# Changing a minibinder against a Capnocytophaga hydrolase

The target is a hydrolase from *Capnocytophaga*.

Target sequence: MIKRTFIIAAIAGALAACSGNNASKAEANGAETSTEIVMQLTDSIKKLNEQVDELGNFSFQTNELAQQYFDELGIDNPSQLVINALMELNLKDKNPYIKSETNDKYLINNIRILNQKWVICNFSDTRLWGELLLEYHIDGNKNVTFKVLDELLHPSDRE

Starting binder sequence: GMSEYKERLKKLFEEEGYKDVEVALAESDEYDPDGILYNGLAKVKDKDGDTLKIYFEVVIDPDSPDESNRPILKITIIPPDQQ

Here is the predicted structure of the unmutated complex.
């Protein structure tokens, strides 16, 4: 029997943010200034939205066809299955997919699922870091397997 | 940084009565409005000595100036039926 245990280690701000007591004085007749501020905010939002669109490229989260592929297979949360399988590799003594040499232990630090077939990871030890491109497969029992497509170890900075 | 977060999470699982706690973390590609989202796995033993794998997400406040003391804002356990 698994008992549900939630640990909330939030530093609950018992602090009242007192900014309200020192609220800015009511601004008088700033229509032109308000219009300039609104235009600046609108431009900033537009630029941020363009950055979000660009950063969202090549991601399973924005790939409707990749999501549909798993929907048709009846796999509800394929991303979580892939993430879980990759996180288990960090508990092993050695990641079996990373062939680069190390005196320490390479750990996966960031995961991006690209589509229904590919996942890319960053990994590092205490000195070096690299990238691991994997093909993944989820079978009918929800077991995840990987195939290494490529491994890139970045050179150390100036040392 | 990451090793400090792992140690803090290990202690939290130990306070809940788990033993032999090992924690893995990796930064998530997903956005969280409150902080930096991490994917997590805790391999633990319960009071009966059975090994459990607890998959979770954790949000850490990025704004603390001391990275080793950044608050853990929330922990969300991934239900077994979603594994």
């Amino acid at each position: 029997m698994i008992k549900r245990t939630f640990i909330i280690a939030a530093i609950a701000g018992a602090l009242a943010a007192c900014s309200g007591n020192n609220a800015s004085k009511a601004e008088a007749n700033g229509a032109e200034t308000s219009t300039e501020i609104v235009m600046q905010l609108t431009d900033s939002i537009k630029k941020l939205n363009e950055q979000v669109d660009e950063l969202g490229n090549f991601s399973f989260q924005t790939n409707e066809l990749a999501q549909q592929y798993f929907d048709e297979l009846g796999i509800d949360n394929p991303s979580q299955l892939v993430i879980n399988a990759l996180m288990e590799l960090n508990l092993k003594d050695k990641n079996p997919y990373i062939k680069s040499e190390t005196n320490d232990k390479y750990l996966i630090n960031n995961i991006r699922i690209l589509n229904q077939k590919w996942v890319i990871c960053n990994f590092s030890d205490t000195r070096l870091w690299g990238e691991l491109l994997l093909e993944y497969h989820i079978d009918g029992n929800k077991n995840v397997t990987f195939k290494v497509l490529d491994e890139l170890l970045h050179p150390s900075d100036r040392e | 940084g990451m090793s400090e977060y792992k140690e803090r999470l290990k202690k939290l699982f130990e306070e809940e009565g788990y033993k032999d706690v090992e924690v893995a973390l990796a930064e998530s590609d997903e956005y969280d409005p409150d902080g930096i989202l991490y994917n997590g796995l805790a391999k633990v033993k319960d009071k009966d000595g059975d090994t459990l794998k607890i998959y979770f997400e954790v949000v850490i406040d990025p704004d603390s100036p001391d990275e080793s003391n950044r608050p853990i804002l929330k922990i969300t356990i991934i239900p077994p039926d979603q594994q």

Every structure here is computed, and every binding outcome is inferred from those predictions rather than measured.

## Step 1: L12F/K53Y/L73T

A note on L12F/K53Y/L73T: these substitutions greatly weaken predicted affinity for the target. Binder K53 forms a salt bridge with target E88. Y53 instead hydrogen-bonds to E88 and rests against target N84 and M87, with the binder in a different pose. Losing the charge pair is a plausible cause, although binder positions 12 and 73, which lack steady contacts, could act through the fold. The starting sequence remains the working design.

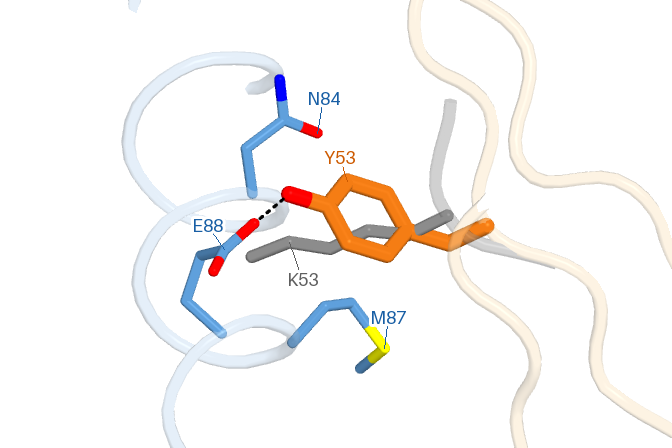
K53Y near target N84, M87 and E88, with the old binder laid onto the new pose, the old side chain gray, the new one orange and target residues blue. Dashes in these pictures mark polar contacts in a single prediction; some don't hold up in repeat predictions, and the text doesn't count them.

## Step 2: L41M/Y55Q

According to the structural model, L41M/Y55Q decreases binding to the target. Binder M41 keeps the leucine's contacts with target M87, E88 and L91 and adds N84. Binder Q55 still meets N84 but lacks the tyrosine's hydrogen bond to E88. The pose shifts, and binder Q83 gains a hydrogen bond to N84. The more flexible side chains may fit this target helix less snugly. Neither is kept.

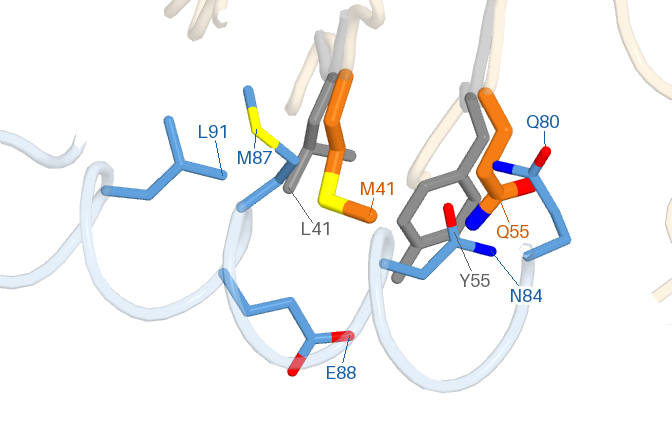
L41M/Y55Q beside target Q80, N84, M87, E88 and L91.

## Step 3: D29E/E57T

With D29E/E57T, predicted affinity roughly holds. In a binder loop, E29 preserves the salt bridge to target R112 and also reaches target Q61 as the pose shifts. Binder position 57 has no lasting contact before or after. Either acid appears able to pair with the arginine, and the working design is unchanged.

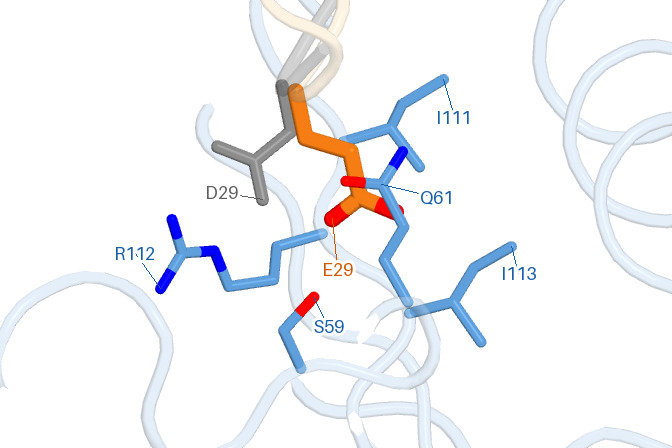
D29E among target S59, Q61, I111, R112 and I113.

## Step 4: E16S/I75Q

E16S/I75Q weakens predicted affinity and is dropped. Binder position 16, in the helix, has no steady contact in either form, while binder I75 only grazes target F6 and I7, and Q75 loses even that. The pose shifts, but these sparse contacts do not explain the decline.

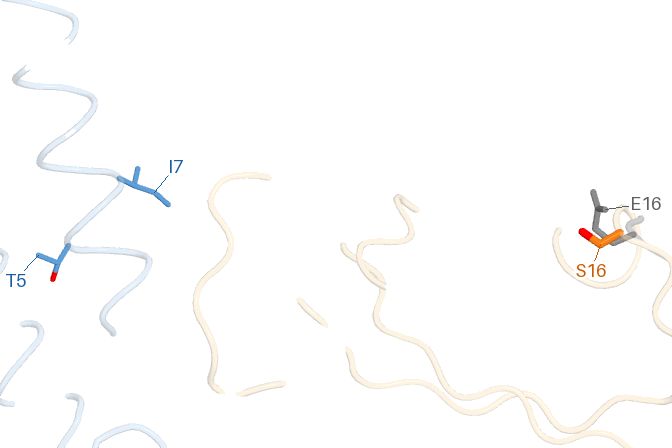
E16S shown with target T5 and I7.

## Step 5: A24V/Y55F

According to the structural model, A24V/Y55F increases binding. On the binder's first strand, A24 reaches only target L91, whereas V24 covers M87, N90 and L91. Binder F55 gives up the hydrogen bond to target E88 but lies against both N84 and E88.

As the pose shifts, binder E22 meets target L91, binder E27 adds a backbone hydrogen bond to target I111, and binder D29 loses its salt bridge to target R112. Fuller nonpolar contact and longer strand pairing may explain the gain, though neither substitution is isolated. Both enter the working design.

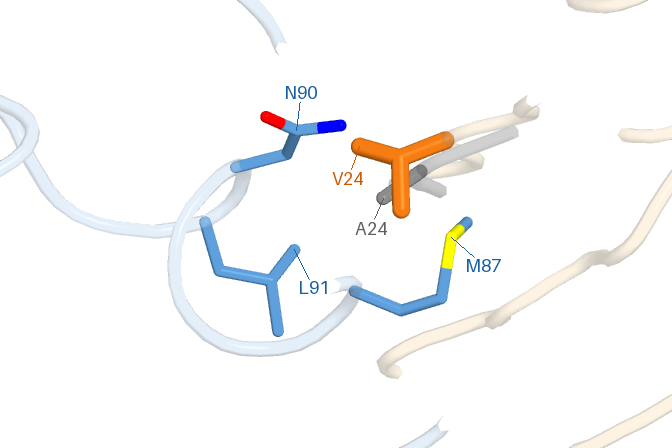
A24V next to target M87, N90 and L91.

## Step 6: M2H/E27K/S28T

As a result of M2H/E27K/S28T, predicted affinity increases. Binder position 2 still only brushes target N109, and binder K27 keeps the backbone hydrogen bonds to target N109 and I111 despite the charge reversal. Binder T28, a methyl group larger than serine, now touches target I83.

Binder D29 regains its salt bridge to target R112 and hydrogen-bonds to S59, and binder N39 bonds to target Q80, while binder A26 leaves N109. Threonine may help seat the loop, but the gain belongs to the three substitutions together, and all are carried forward.

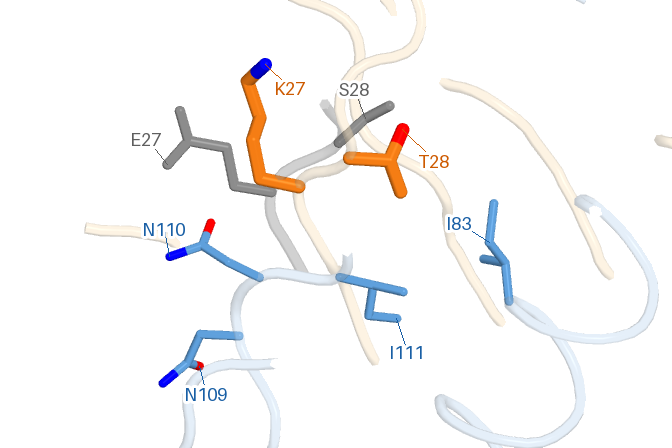
E27K/S28T alongside target I83, N109, N110 and I111.

## Step 7: H2Y/L41H

A note on H2Y/L41H: it sharply weakens predicted affinity. The binder can no longer be placed reliably, so its new contacts are unknown. In the working design, H2 hardly meets the target, while L41 nestles against target M87, E88 and L91. A polar histidine in that largely greasy patch is the likelier culprit. Both substitutions are discarded.

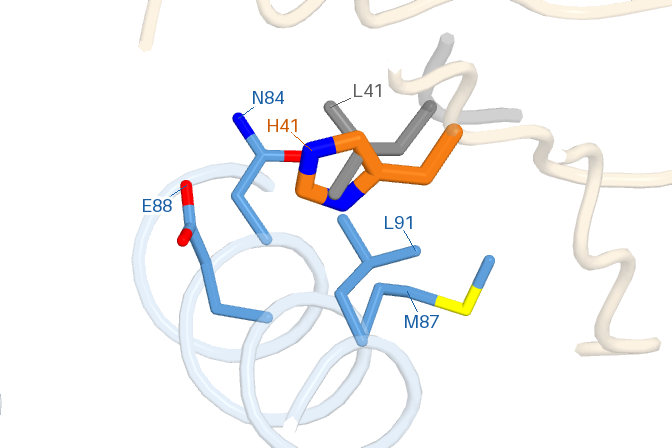
L41H shown with target N84, M87, E88 and L91.

## Step 8: V24A/F55Y

According to the structural model, V24A/F55Y leaves binding about the same. Binder A24 retains only target L91, and binder E22 loses that residue. In exchange, binder Y55 recovers its hydrogen bond to target E88, and binder K53 settles against E88 too. This undoes step 5 at no clear cost, suggesting that the pair's advantage depends on the surrounding sequence. The working design keeps V24 and F55.

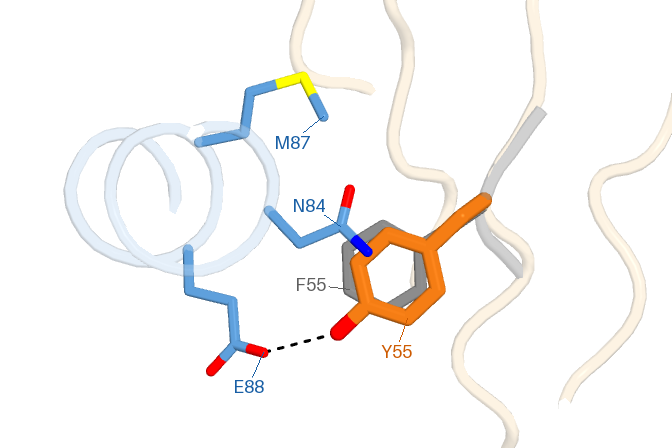
F55Y facing target N84, M87 and E88.

## Step 9: A26T/K53Y

As a result of A26T/K53Y, predicted affinity falls steeply. The binder adopts a different pose, in which its position 26 leaves target M87 for L107 and D125. Binder Y53 again trades the salt bridge with target E88 for a hydrogen bond and touches M87. The echo of step 1 casts suspicion on K53Y, although a branched threonine may also crowd the alanine's site. Neither is retained.

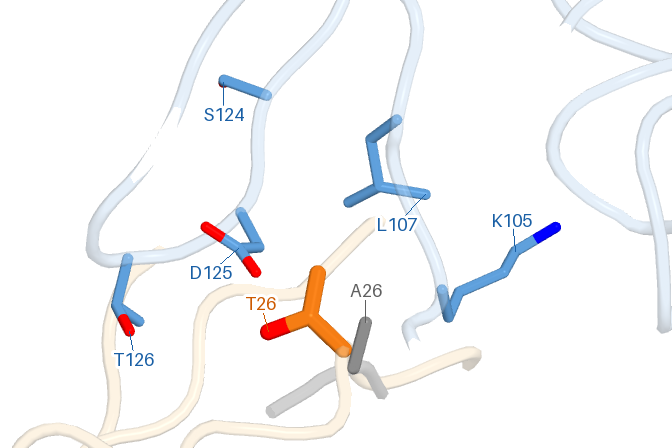
A26T near target K105, L107, S124, D125 and T126, with the old binder laid onto the new pose.

## Step 10: K27P/N39H

K27P/N39H greatly weakens predicted affinity. Binder P27 touches target N109 and N110 and keeps the backbone bond to I111, but loses the one to N109, consistent with proline having no amide hydrogen to donate. Binder H39 retains target I83 while losing the asparagine's hydrogen bond to Q80 and its contact with M87. Either loss could matter, and the working design stands.

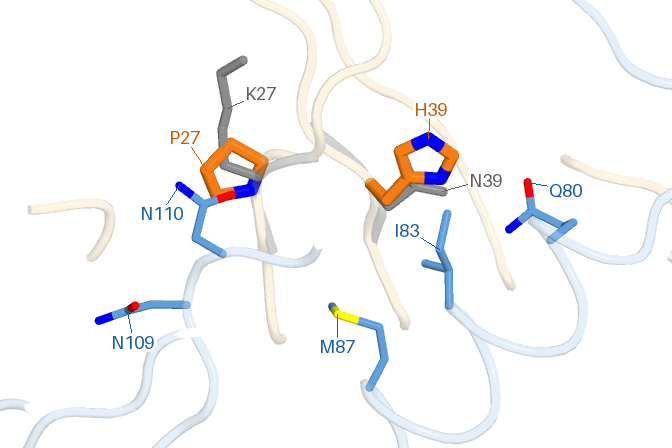
K27P/N39H with target Q80, I83, M87, N109 and N110.

## Step 11: L25K/F55Y

In the structural model, L25K/F55Y decreases binding. Binder L25 skims target I108, and K25 adds only faint contacts with M87 and N109. Binder Y55 hydrogen-bonds to target E88 but loses M87, and binder I78 leaves target Q80. Since tyrosine is tolerated alongside A24 in step 8, the trouble may be the new charge on the first strand, or Y55 combined with V24. The pair is set aside.

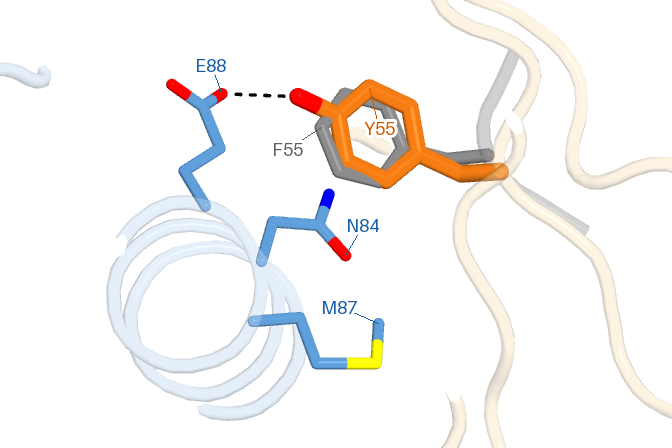
F55Y beside target N84, M87 and E88.

## Step 12: K27L/T28S

As a result of K27L/T28S, predicted affinity decreases. Binder L27 gains contact with target N110 but loses the backbone bond to I111, and binder S28 no longer reaches target I83. The hydrogen bonds from binder D29 to target S59 and from binder N39 to target Q80 also vanish. Both arrive with T28 in step 6, which suggests that threonine helps position its neighbors. The working design is unchanged.

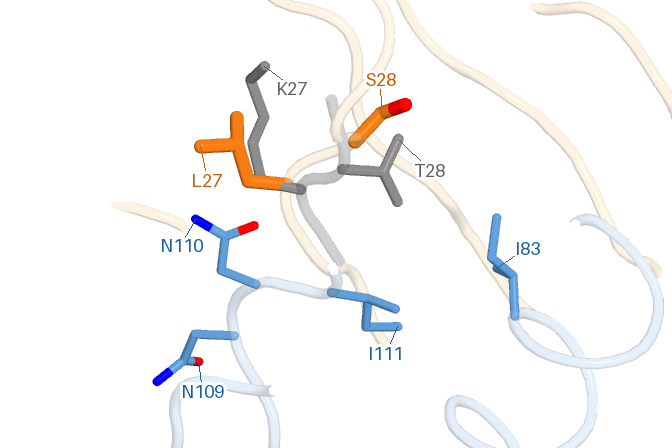
K27L/T28S near target I83, N109, N110 and I111.

## Step 13: E22L/N39G

A note on E22L/N39G: it weakens predicted affinity. Binder L22 touches target L91 just as the glutamate does. Binder G39, lacking a side chain, loses target Q80 and I83 and scarcely reaches M87, while binder D29 loses its salt bridge to target R112. The gap at position 39 seems the likelier cause. Neither substitution is kept.

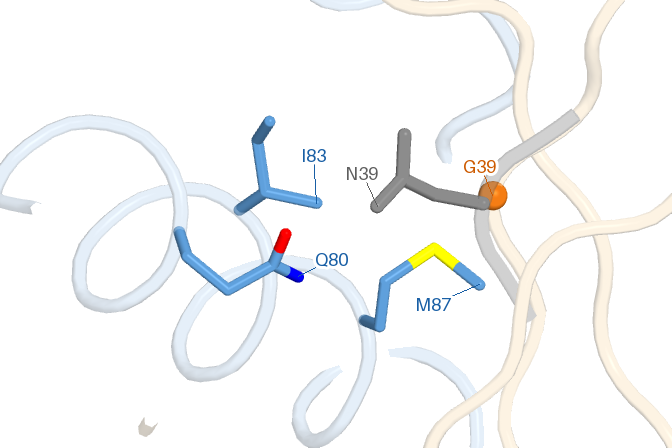
N39G opposite target Q80, I83 and M87.

## Step 14: H2M/K27L

According to the structural model, H2M/K27L increases binding. The restored binder M2 stays at the fringe of target N109. Binder L27 leans on target N110, this time with the backbone bonds to both N109 and I111 intact. Leucine plausibly adds side-chain contact on top of the strand pairing, though M2 may contribute. The contrast with step 12 points to T28S as the liability there. Both substitutions join the working design.

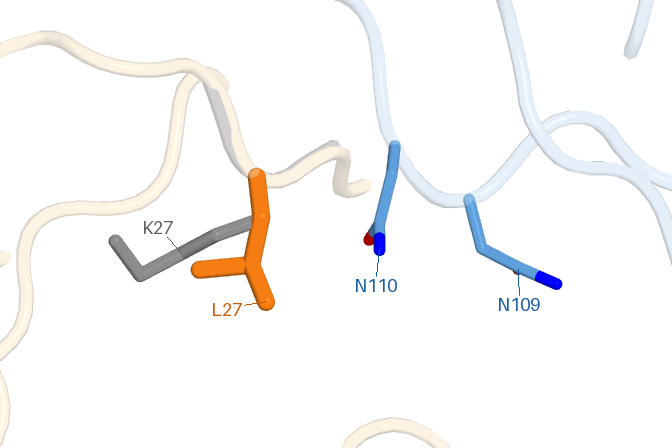
K27L next to target N109 and N110.

## Step 15: F55W/Q83K

As a result of F55W/Q83K, predicted affinity decreases. Binder W55 meets the same target residues as phenylalanine, N84, M87 and E88, so its bulk brings no new partner. At the binder's C-terminus, K83 loses the glutamine's hydrogen bond to target N84, and elsewhere binder A26 loses target I111. Crowding, the missing bond or both may be responsible. The pair is dropped.

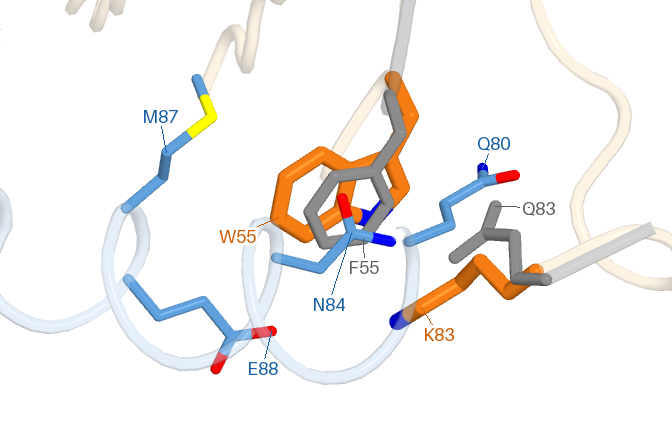
F55W/Q83K with target Q80, N84, M87 and E88.

## Step 16: N39W/Q83Y

N39W/Q83Y weakens predicted affinity by a wide margin. Binder W39 rests on target Q80 and I83 and hydrogen-bonds to N84, giving up the Q80 bond and the M87 contact. Binder Y83 touches target N84 without bonding to it. Further off, binder A26 loses target I111, binder F55 loses target M87, and binder D29 loses a backbone hydrogen bond with target Q61. Such scattered losses suggest that the large rings unseat the interface. Neither is adopted.

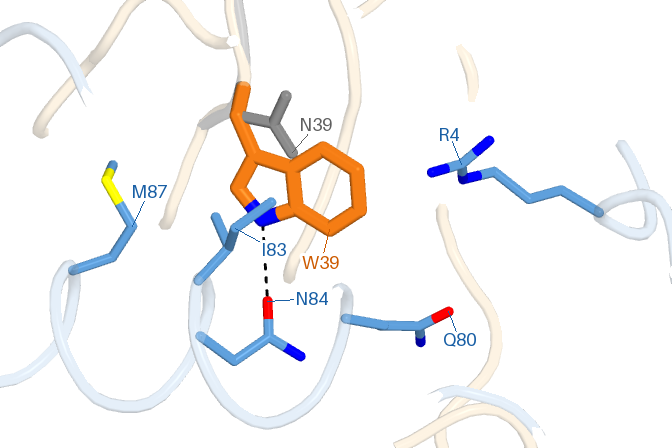
N39W among target R4, Q80, I83, N84 and M87, with the old binder laid onto the new pose.

## Step 17: D29L/K53Y

According to the structural model, D29L/K53Y greatly decreases binding. In the working design, D29 pairs with target R112 and hydrogen-bonds to S59 and Q61, while binder K53 pairs with target E88. The variant has no trustworthy placement from which to read contacts, but neither new residue can form a salt bridge, so it probably loses both anchors. It is discarded.

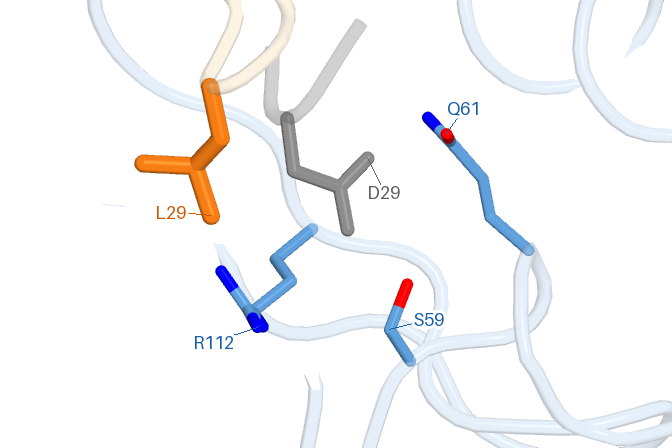
D29L near target S59, Q61 and R112, with the variant laid onto the earlier design's pose.

## The final design and what the predictions favor

The best design overall is the working design from step 14. It differs from the start by A24V/E27L/S28T/Y55F and is predicted to bind far better, with a confidently modelled interface.

Final sequence: GMSEYKERLKKLFEEEGYKDVEVVLALTDEYDPDGILYNGLAKVKDKDGDTLKIFFEVVIDPDSPDESNRPILKITIIPPDQQ

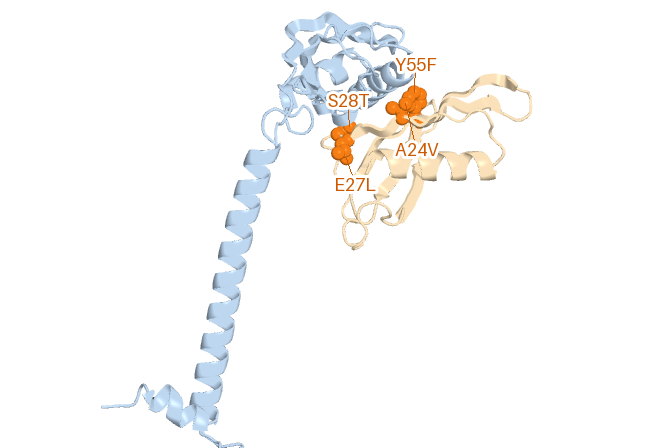
The whole final complex, with the target pale blue, the binder pale orange and side chains that differ from the start as orange spheres.

Against the target helix bearing M87 and L91, the predictions favor a nonpolar binder face of moderate size: V24, a small A26, L41 and an aromatic F55, with E22 and K43 also meeting target L91. A24 with Y55 does about as well in one background.

Along the target strand, they favor a binder residue 27 whose backbone can bond to both N109 and I111. Leucine does so and adds contact with target N110, while threonine at binder position 28 rests on target I83 and appears to steady the arrangement.

Around these contacts, they favor matched polar partners: an acid at binder 29 for target R112, lysine at binder 53 for target E88, asparagine at binder 39 for target Q80, and glutamine at binder 83 for target N84.

The substitutions come in groups, so blame on any single one is an inference. Within that limit, the predictions favor binders that avoid tyrosine at 53, proline at 27, histidine at 41, glycine or a ring at 39, and glutamine or tryptophan at 55, and that keep the alanine at 26, the threonine at 28 and the negative charge at 29.